Engineer: The target is a bacterial DUF3127 domain-containing protein.

Target sequence: MSLSIKGTLKTVLDTESGTSKAGNEWKKQSFILDTGSQYNPEICFQLFGDEKIQLLKEYNEGDQIEVSFNLSSREYNGRYFHNVDAWRIEKLNESKTNINESEIPQFNSSNNEEDDLPF

Starting binder: RYSINELAAYGNYSEEEFREAAREAVELAREYGYEEYAEIFRDLRREGDQEGFTFFIRGFANEVLLSQ

Computed backbone of the complex, before any changes:
Amino acid sequence: MSLSIKGTLKTVLDTESGTSKAGNEWKKQSFILDTGSQYNPEICFQLFGDEKIQLLKEYNEGDQIEVSFNLSSREYNGRYFHNVDAWRIEKLNESKTNINESEIPQFNSSNNEEDDLPF
Amino acid sequence: RYSINELAAYGNYSEEEFREAAREAVELAREYGYEEYAEIFRDLRREGDQEGFTFFIRGFANEVLLSQ
């Protein structure tokens, strides 16, 4: 299941990491996307782990991007908890050139040879 | 002994590995002052609910990050 949404990268929050007194480590970064919706247009996405955080390093506030994410929820004692996890970021800009694939296979024959052999 | 990133990345522990990971998550939640998460991880551990653990450990990591 793939979810994505387009918007303007509004805020890049600081990368956070922590080490517990027991020595466990974690790293995460969040960012805010302005979707342009007429109400509550901002979405806070999380990037968990170094690999995901690196996705954001190529972008700047103000860039128009498309974010792919996973959305999930679970209930505990009558309260719902939610995760919004980004896993892909792509830049939307006019300098991007679409290259037509002239070799893309397409529906070739209609009813010529194959229809003549309907065994 | 697992890092929080390692705990969040695995969804297929053996039962022994899961019970140890969940025990460590309880300790981490207490150390960070998140008693509700500590109760959640303790209950998930007792019930053997690995799918729930994978979900809540990531939410806990996010809560720790956003509260700092």

Analyst: Every structure and outcome here is a computed prediction, unconfirmed by experiment.

Engineer: The first candidate is F56K, in the binder's fourth helix. What happens?

Analyst: Predicted affinity falls. The binder's F56 rests against R74, Y76 and F81 of the target, where its ring suits the aromatic neighbours and the flat face of the arginine. Lysine removes that ring and would bring a positive charge near R74. Either could hurt, though the mutant cannot be placed reliably on the target. The starting design remains the running best.

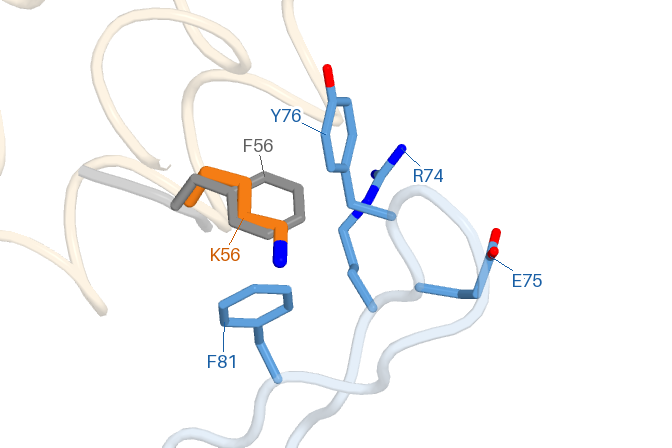
F56K is overlaid on the earlier pose, with the old side chain gray, the new one orange, and target residues R74, E75, Y76 and F81 blue. The close-ups each come from a single predicted structure, whose polar contacts are dashed; a bond that most other predictions lack is treated as absent in the text.

Engineer: What about E51Q, in the same helix?

Analyst: Predicted affinity is essentially unchanged. Glutamate and glutamine both only graze the target's R74, so the charge seems to matter little in this pose. Binder N5 gains a hydrogen bond to target E16 without evident benefit, and E51 stays.

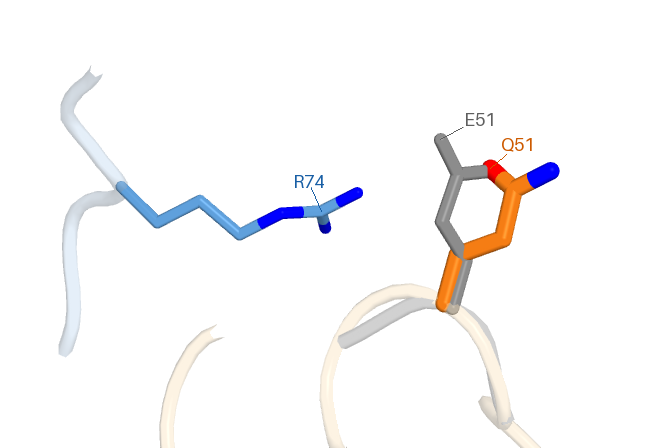
E51Q appears beside target R74, with the old binder superimposed on the new pose.

Engineer: How does I4M fare in the first helix?

Analyst: It is a comparable predicted binder. I4 lies against the target's W26 and makes a backbone-to-backbone hydrogen bond with its E25, whereas methionine just brushes W26. Those contacts appear dispensable, but nothing is gained, so I4 is retained.

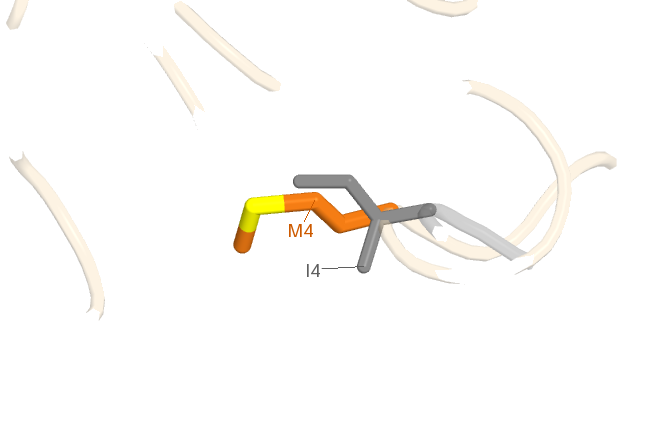
I4M is shown with the old binder fitted to the new pose and no target residue close enough to draw.

Engineer: Next is G52E+F55W, both in the fourth helix.

Analyst: Predicted affinity rises sharply. Glycine hardly reaches the target's R74, while E52 forms a salt bridge with it. W55 keeps the phenylalanine's packing across target strand residues S72, S73, R74, F81, H82 and N83, along with the backbone hydrogen bond to N83. It also adds a hydrogen bond to S72; tryptophan has a ring NH that phenylalanine lacks.

The pose shifts too. Binder D49 loses its salt bridge to R74, while binder N5 settles against target K28 and hydrogen bonds to both K28 and E16. Neither mutation can be credited alone, and both enter the running best.

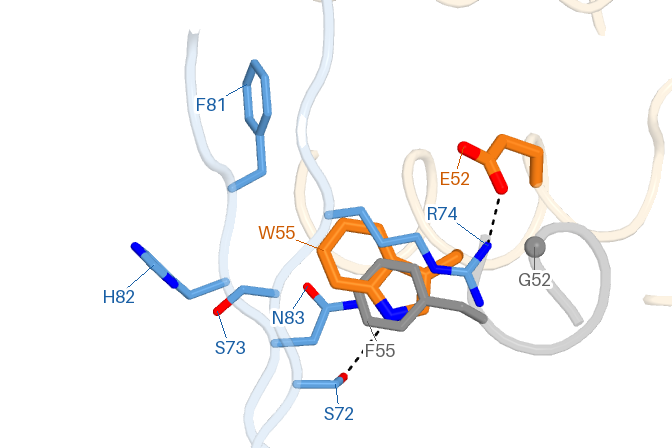
G52E+F55W is shown among target residues S72, S73, R74, F81, H82 and N83.

Engineer: On that background, what does I40P+W55F do?

Analyst: That candidate is a poorer predicted binder. In the third helix, I40 touches the target's Y76 and F81, but proline reaches only Y76 and tends to disturb helices. Returning to F55 removes the hydrogen bond to target S72. Despite some new packing elsewhere, binder N5 loses its hydrogen bond to K28, and a salt bridge that binder E51 now makes with R74 disappears. The mutations' effects cannot be separated here, and neither is kept.

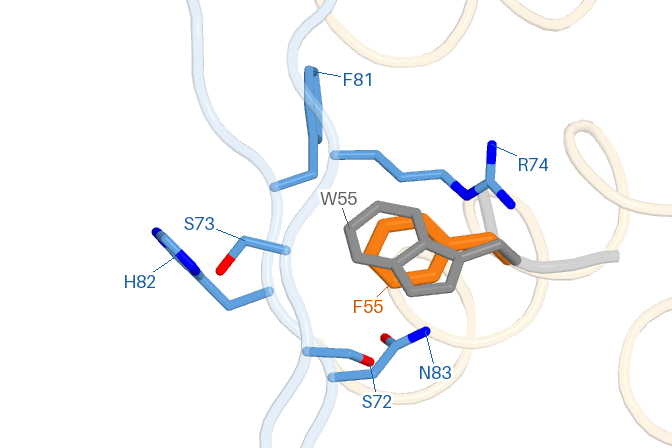
W55F is drawn with target residues S72, S73, R74, F81, H82 and N83.

Engineer: And E39K, a charge reversal in the third helix?

Analyst: Predicted affinity stays about level. E39 only skims the target's Y76, and lysine finds no lasting partner. The position seems too peripheral for its charge to matter, so the running best keeps E39.

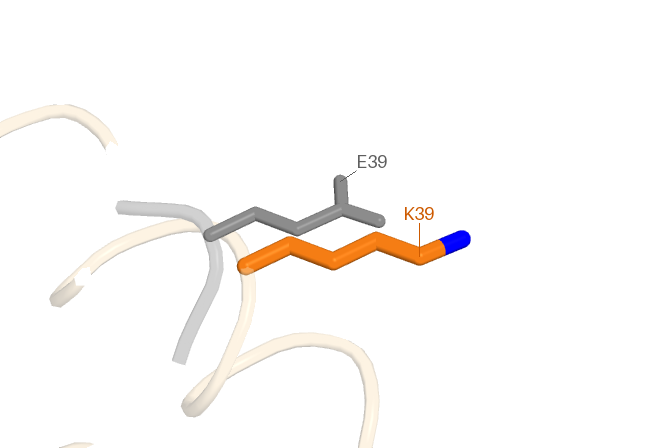
E39K is shown with no target residue near enough to include.

Engineer: What comes of I40V, next door?

Analyst: Predicted affinity is higher. Valine is shorter by one carbon yet still meets the target's Y76 and F81. Elsewhere, binder Y10, F56 and L65 gain packing against target S20, Y76 and C44, respectively. A smaller hydrophobic side chain may let the surrounding surfaces settle together. V40 is carried forward.

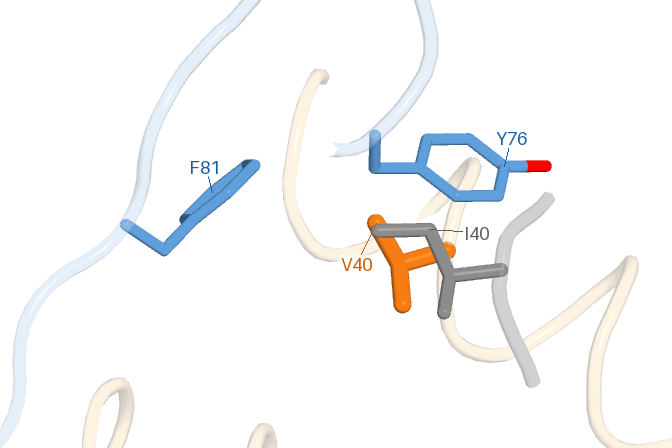
I40V sits beside target residues Y76 and F81.

Engineer: The next candidate carries E24D, in the second helix.

Analyst: It is a better predicted binder. Neither acid has a persistent contact with the target, and the mutation shortens the side chain while preserving its charge. Binder L66 picks up packing with target E42, while binder N5 loses its hydrogen bond to E16 and binder N62 its contact with Q46. These mixed changes do not explain the gain. D24 joins the running best.

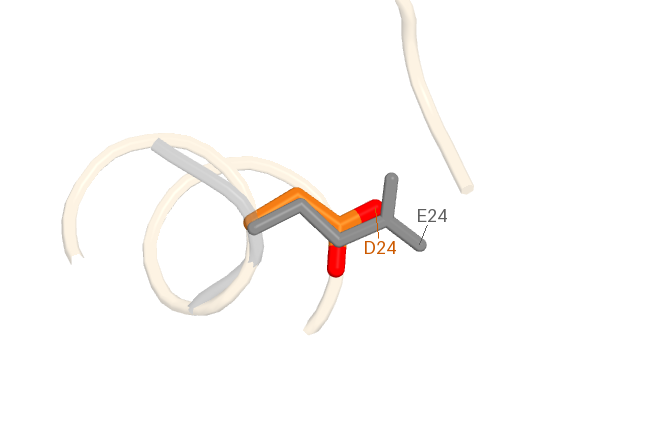
E24D appears without target residues, none being close enough.

Engineer: How about T54N, in the fourth helix?

Analyst: Predicted affinity is much lower. Neither threonine nor asparagine holds on to the target here. Binder N62 regains target Q46 and binder L66 leaves target E42, which hardly accounts for so large a drop. An effect on the binder's own helix is possible but speculative. T54 stays.

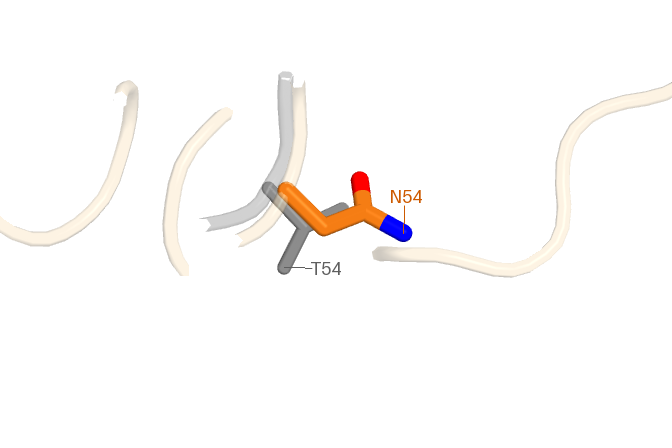
T54N is pictured with no target residue within drawing range.

Engineer: What does V40P do by itself?

Analyst: Predicted affinity falls steeply. Valine contacts the target's Y76 and F81, and proline again keeps only Y76. Binder F56 also loses Y76, while binder A9 and Y10 lose target F48 and W26, respectively, though other contacts form. Proline lacks the backbone NH that helical hydrogen bonding needs, so distortion of the third helix may compound the lost packing. Valine is retained.

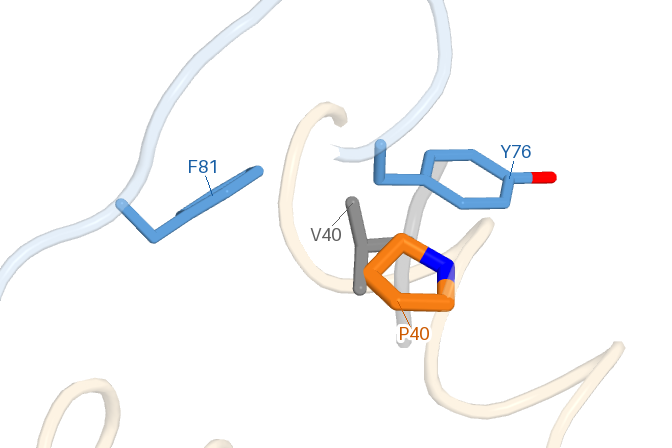
V40P is shown next to target residues Y76 and F81.

Engineer: What is the result for E17D, in the second helix?

Analyst: Predicted affinity rises. E17 has only glancing contact with the target's loop residues K21 and A22, whereas D17 lies against K21. Binder Y2 comes to rest on that lysine too. The shorter acid may fit better beside the positively charged side chain, although no salt bridge is predicted for it. D17 becomes part of the running best.

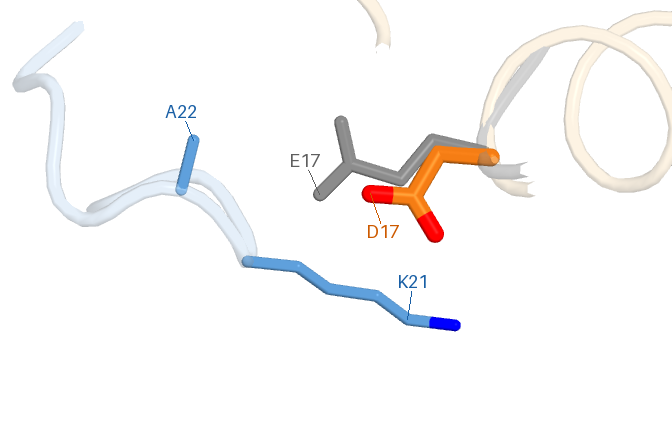
E17D is drawn alongside target residues K21 and A22.

Engineer: And A9G, in the first helix?

Analyst: The result is a poorer predicted binder. Alanine's methyl group nestles against the target's W26 and F48, while glycine scarcely reaches them or K28. Binder N5 also loses W26 and binder Y2 loses K21, despite added packing elsewhere. Glycine probably leaves a small gap and may loosen the helix, so A9 remains.

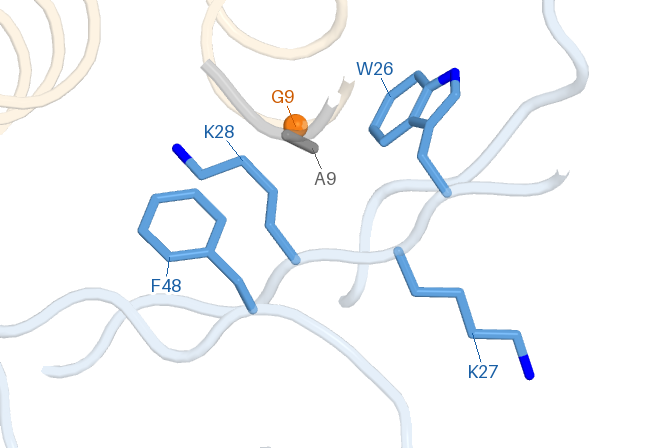
A9G appears with target residues W26, K27, K28 and F48.

Engineer: How does R58T turn out in the fourth helix?

Analyst: Predicted affinity is far lower. R58 lies against the target's F48 and has a backbone hydrogen bond with its Q46. Threonine makes only faint contact with Q46 and N83, and binder Y10's hydrogen bond to target S20 and binder L66's contact with target E42 both vanish. A short, branched side chain probably cannot match arginine's reach. The running best keeps R58.

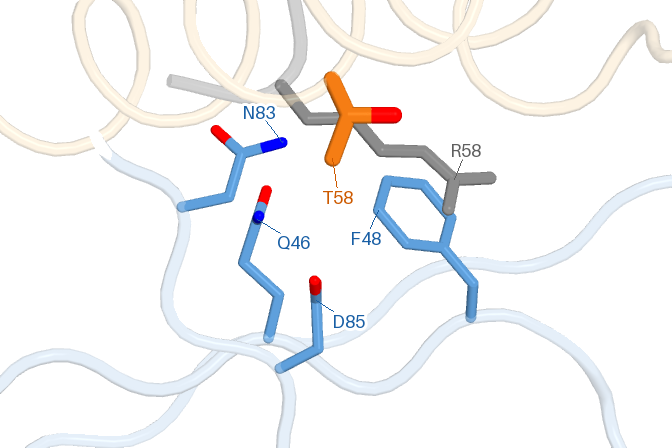
R58T is shown amid target residues Q46, F48, N83 and D85.

Engineer: What about N5K+Y37L, in the first and third helices?

Analyst: This is a much poorer predicted binder. N5 fits among the target's E16, W26 and K28, hydrogen bonding to K28, while Y37 leans on target F81. Lysine could be repelled by K28, and leucine gives up contact between aromatic rings. The mutant has no dependable pose, so both ideas are tentative and neither mutation takes the blame alone. Both are dropped.

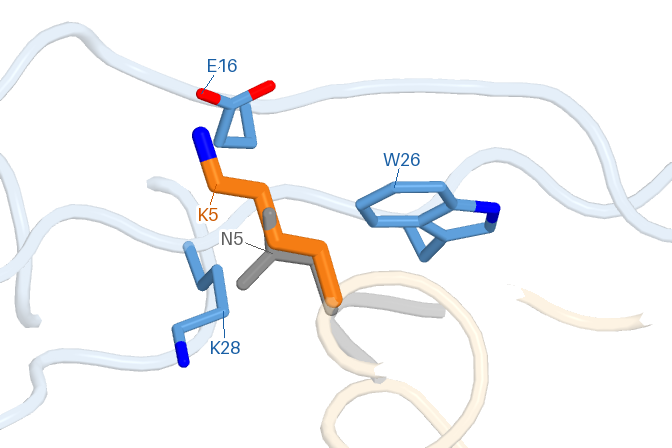
N5K is superimposed on the earlier pose, near target residues E16, W26 and K28.

Engineer: And N5E+R58F, in the first and fourth helices?

Analyst: Predicted affinity falls a long way. The binder's placement is again uncertain, so only the old contacts offer clues. Glutamate would put a negative charge near the target's E16, and phenylalanine may not reproduce arginine's fit beside target Q46 and F48. With opposite charges flanking binder position 5, a neutral residue may suit it, but no candidate isolates that effect. N5 and R58 stay.

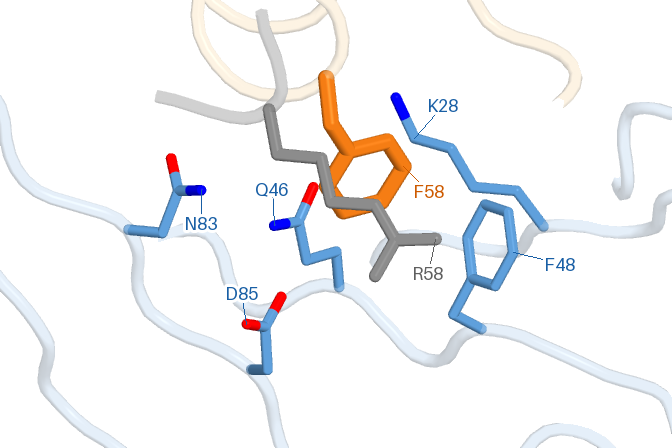
R58F is pictured with target residues K28, Q46, F48, N83 and D85.

Engineer: What happens with N62V, in the fourth helix?

Analyst: Predicted affinity is lower. N62 touches the target's C44 and hydrogen bonds to its backbone. Valine contacts C44 and Q46, but its side chain cannot make that bond, and binder L66 loses target E42. Hydrophobic contact seems an inadequate substitute beside this strand, so N62 is kept.

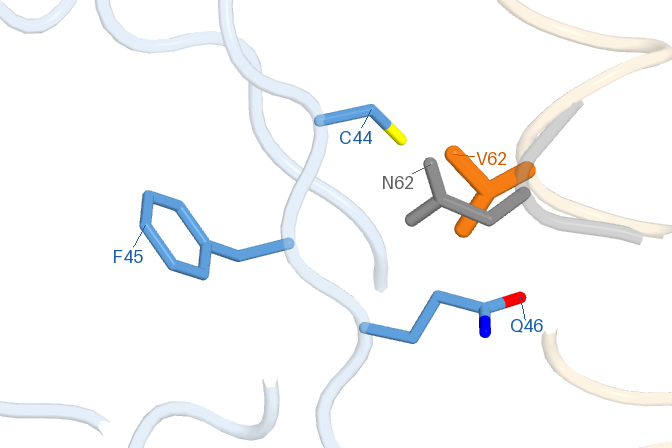
N62V is shown against target residues C44, F45 and Q46.

Engineer: Which design is best overall?

Analyst: The one carrying E17D+E24D+I40V+G52E+F55W. Its predicted affinity is far higher than the starting design's, and its interface is modelled with confidence.

Final sequence: RYSINELAAYGNYSEEDFREAARDAVELAREYGYEEYAEVFRDLRREGDQEEFTWFIRGFANEVLLSQ

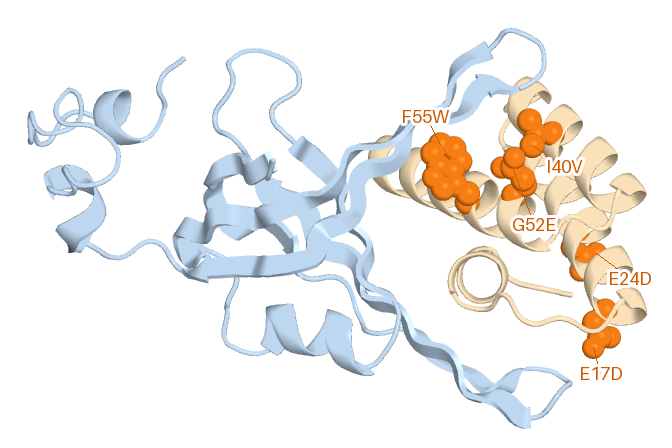
The whole final complex shows the target in pale blue and the binder in pale orange, with side chains that differ from the start as orange spheres.

Engineer: What does this target want from a binder?

Analyst: The predictions favor covering the target's R74, Y76 and F81 with aromatic binder residues at 55 and 56 and a compact hydrophobic valine at 40. W55 and E52 are favored as a pair. Binder acids border this patch, with E51 and E52 bridging to target R74, E36 bridging to R79, and D43 hydrogen bonding to Y76.

Around the target's W26 and F48, they favor the binder's small A9 and long R58, and less certainly its neutral N5. Beside target C44, they favor a side chain at 62 that can hydrogen bond, with binder L65 and L66 packing nearby. Aspartate is preferred to glutamate at binder position 17, by target K21. Binder D24 and T54 are also favored, for reasons the contacts leave open.

The predictions argue against giving the binder proline at 40, glycine at 9, asparagine at 54, lysine at 56, threonine at 58 or valine at 62. Charges at position 5 deserve caution, though that evidence comes only from paired mutations.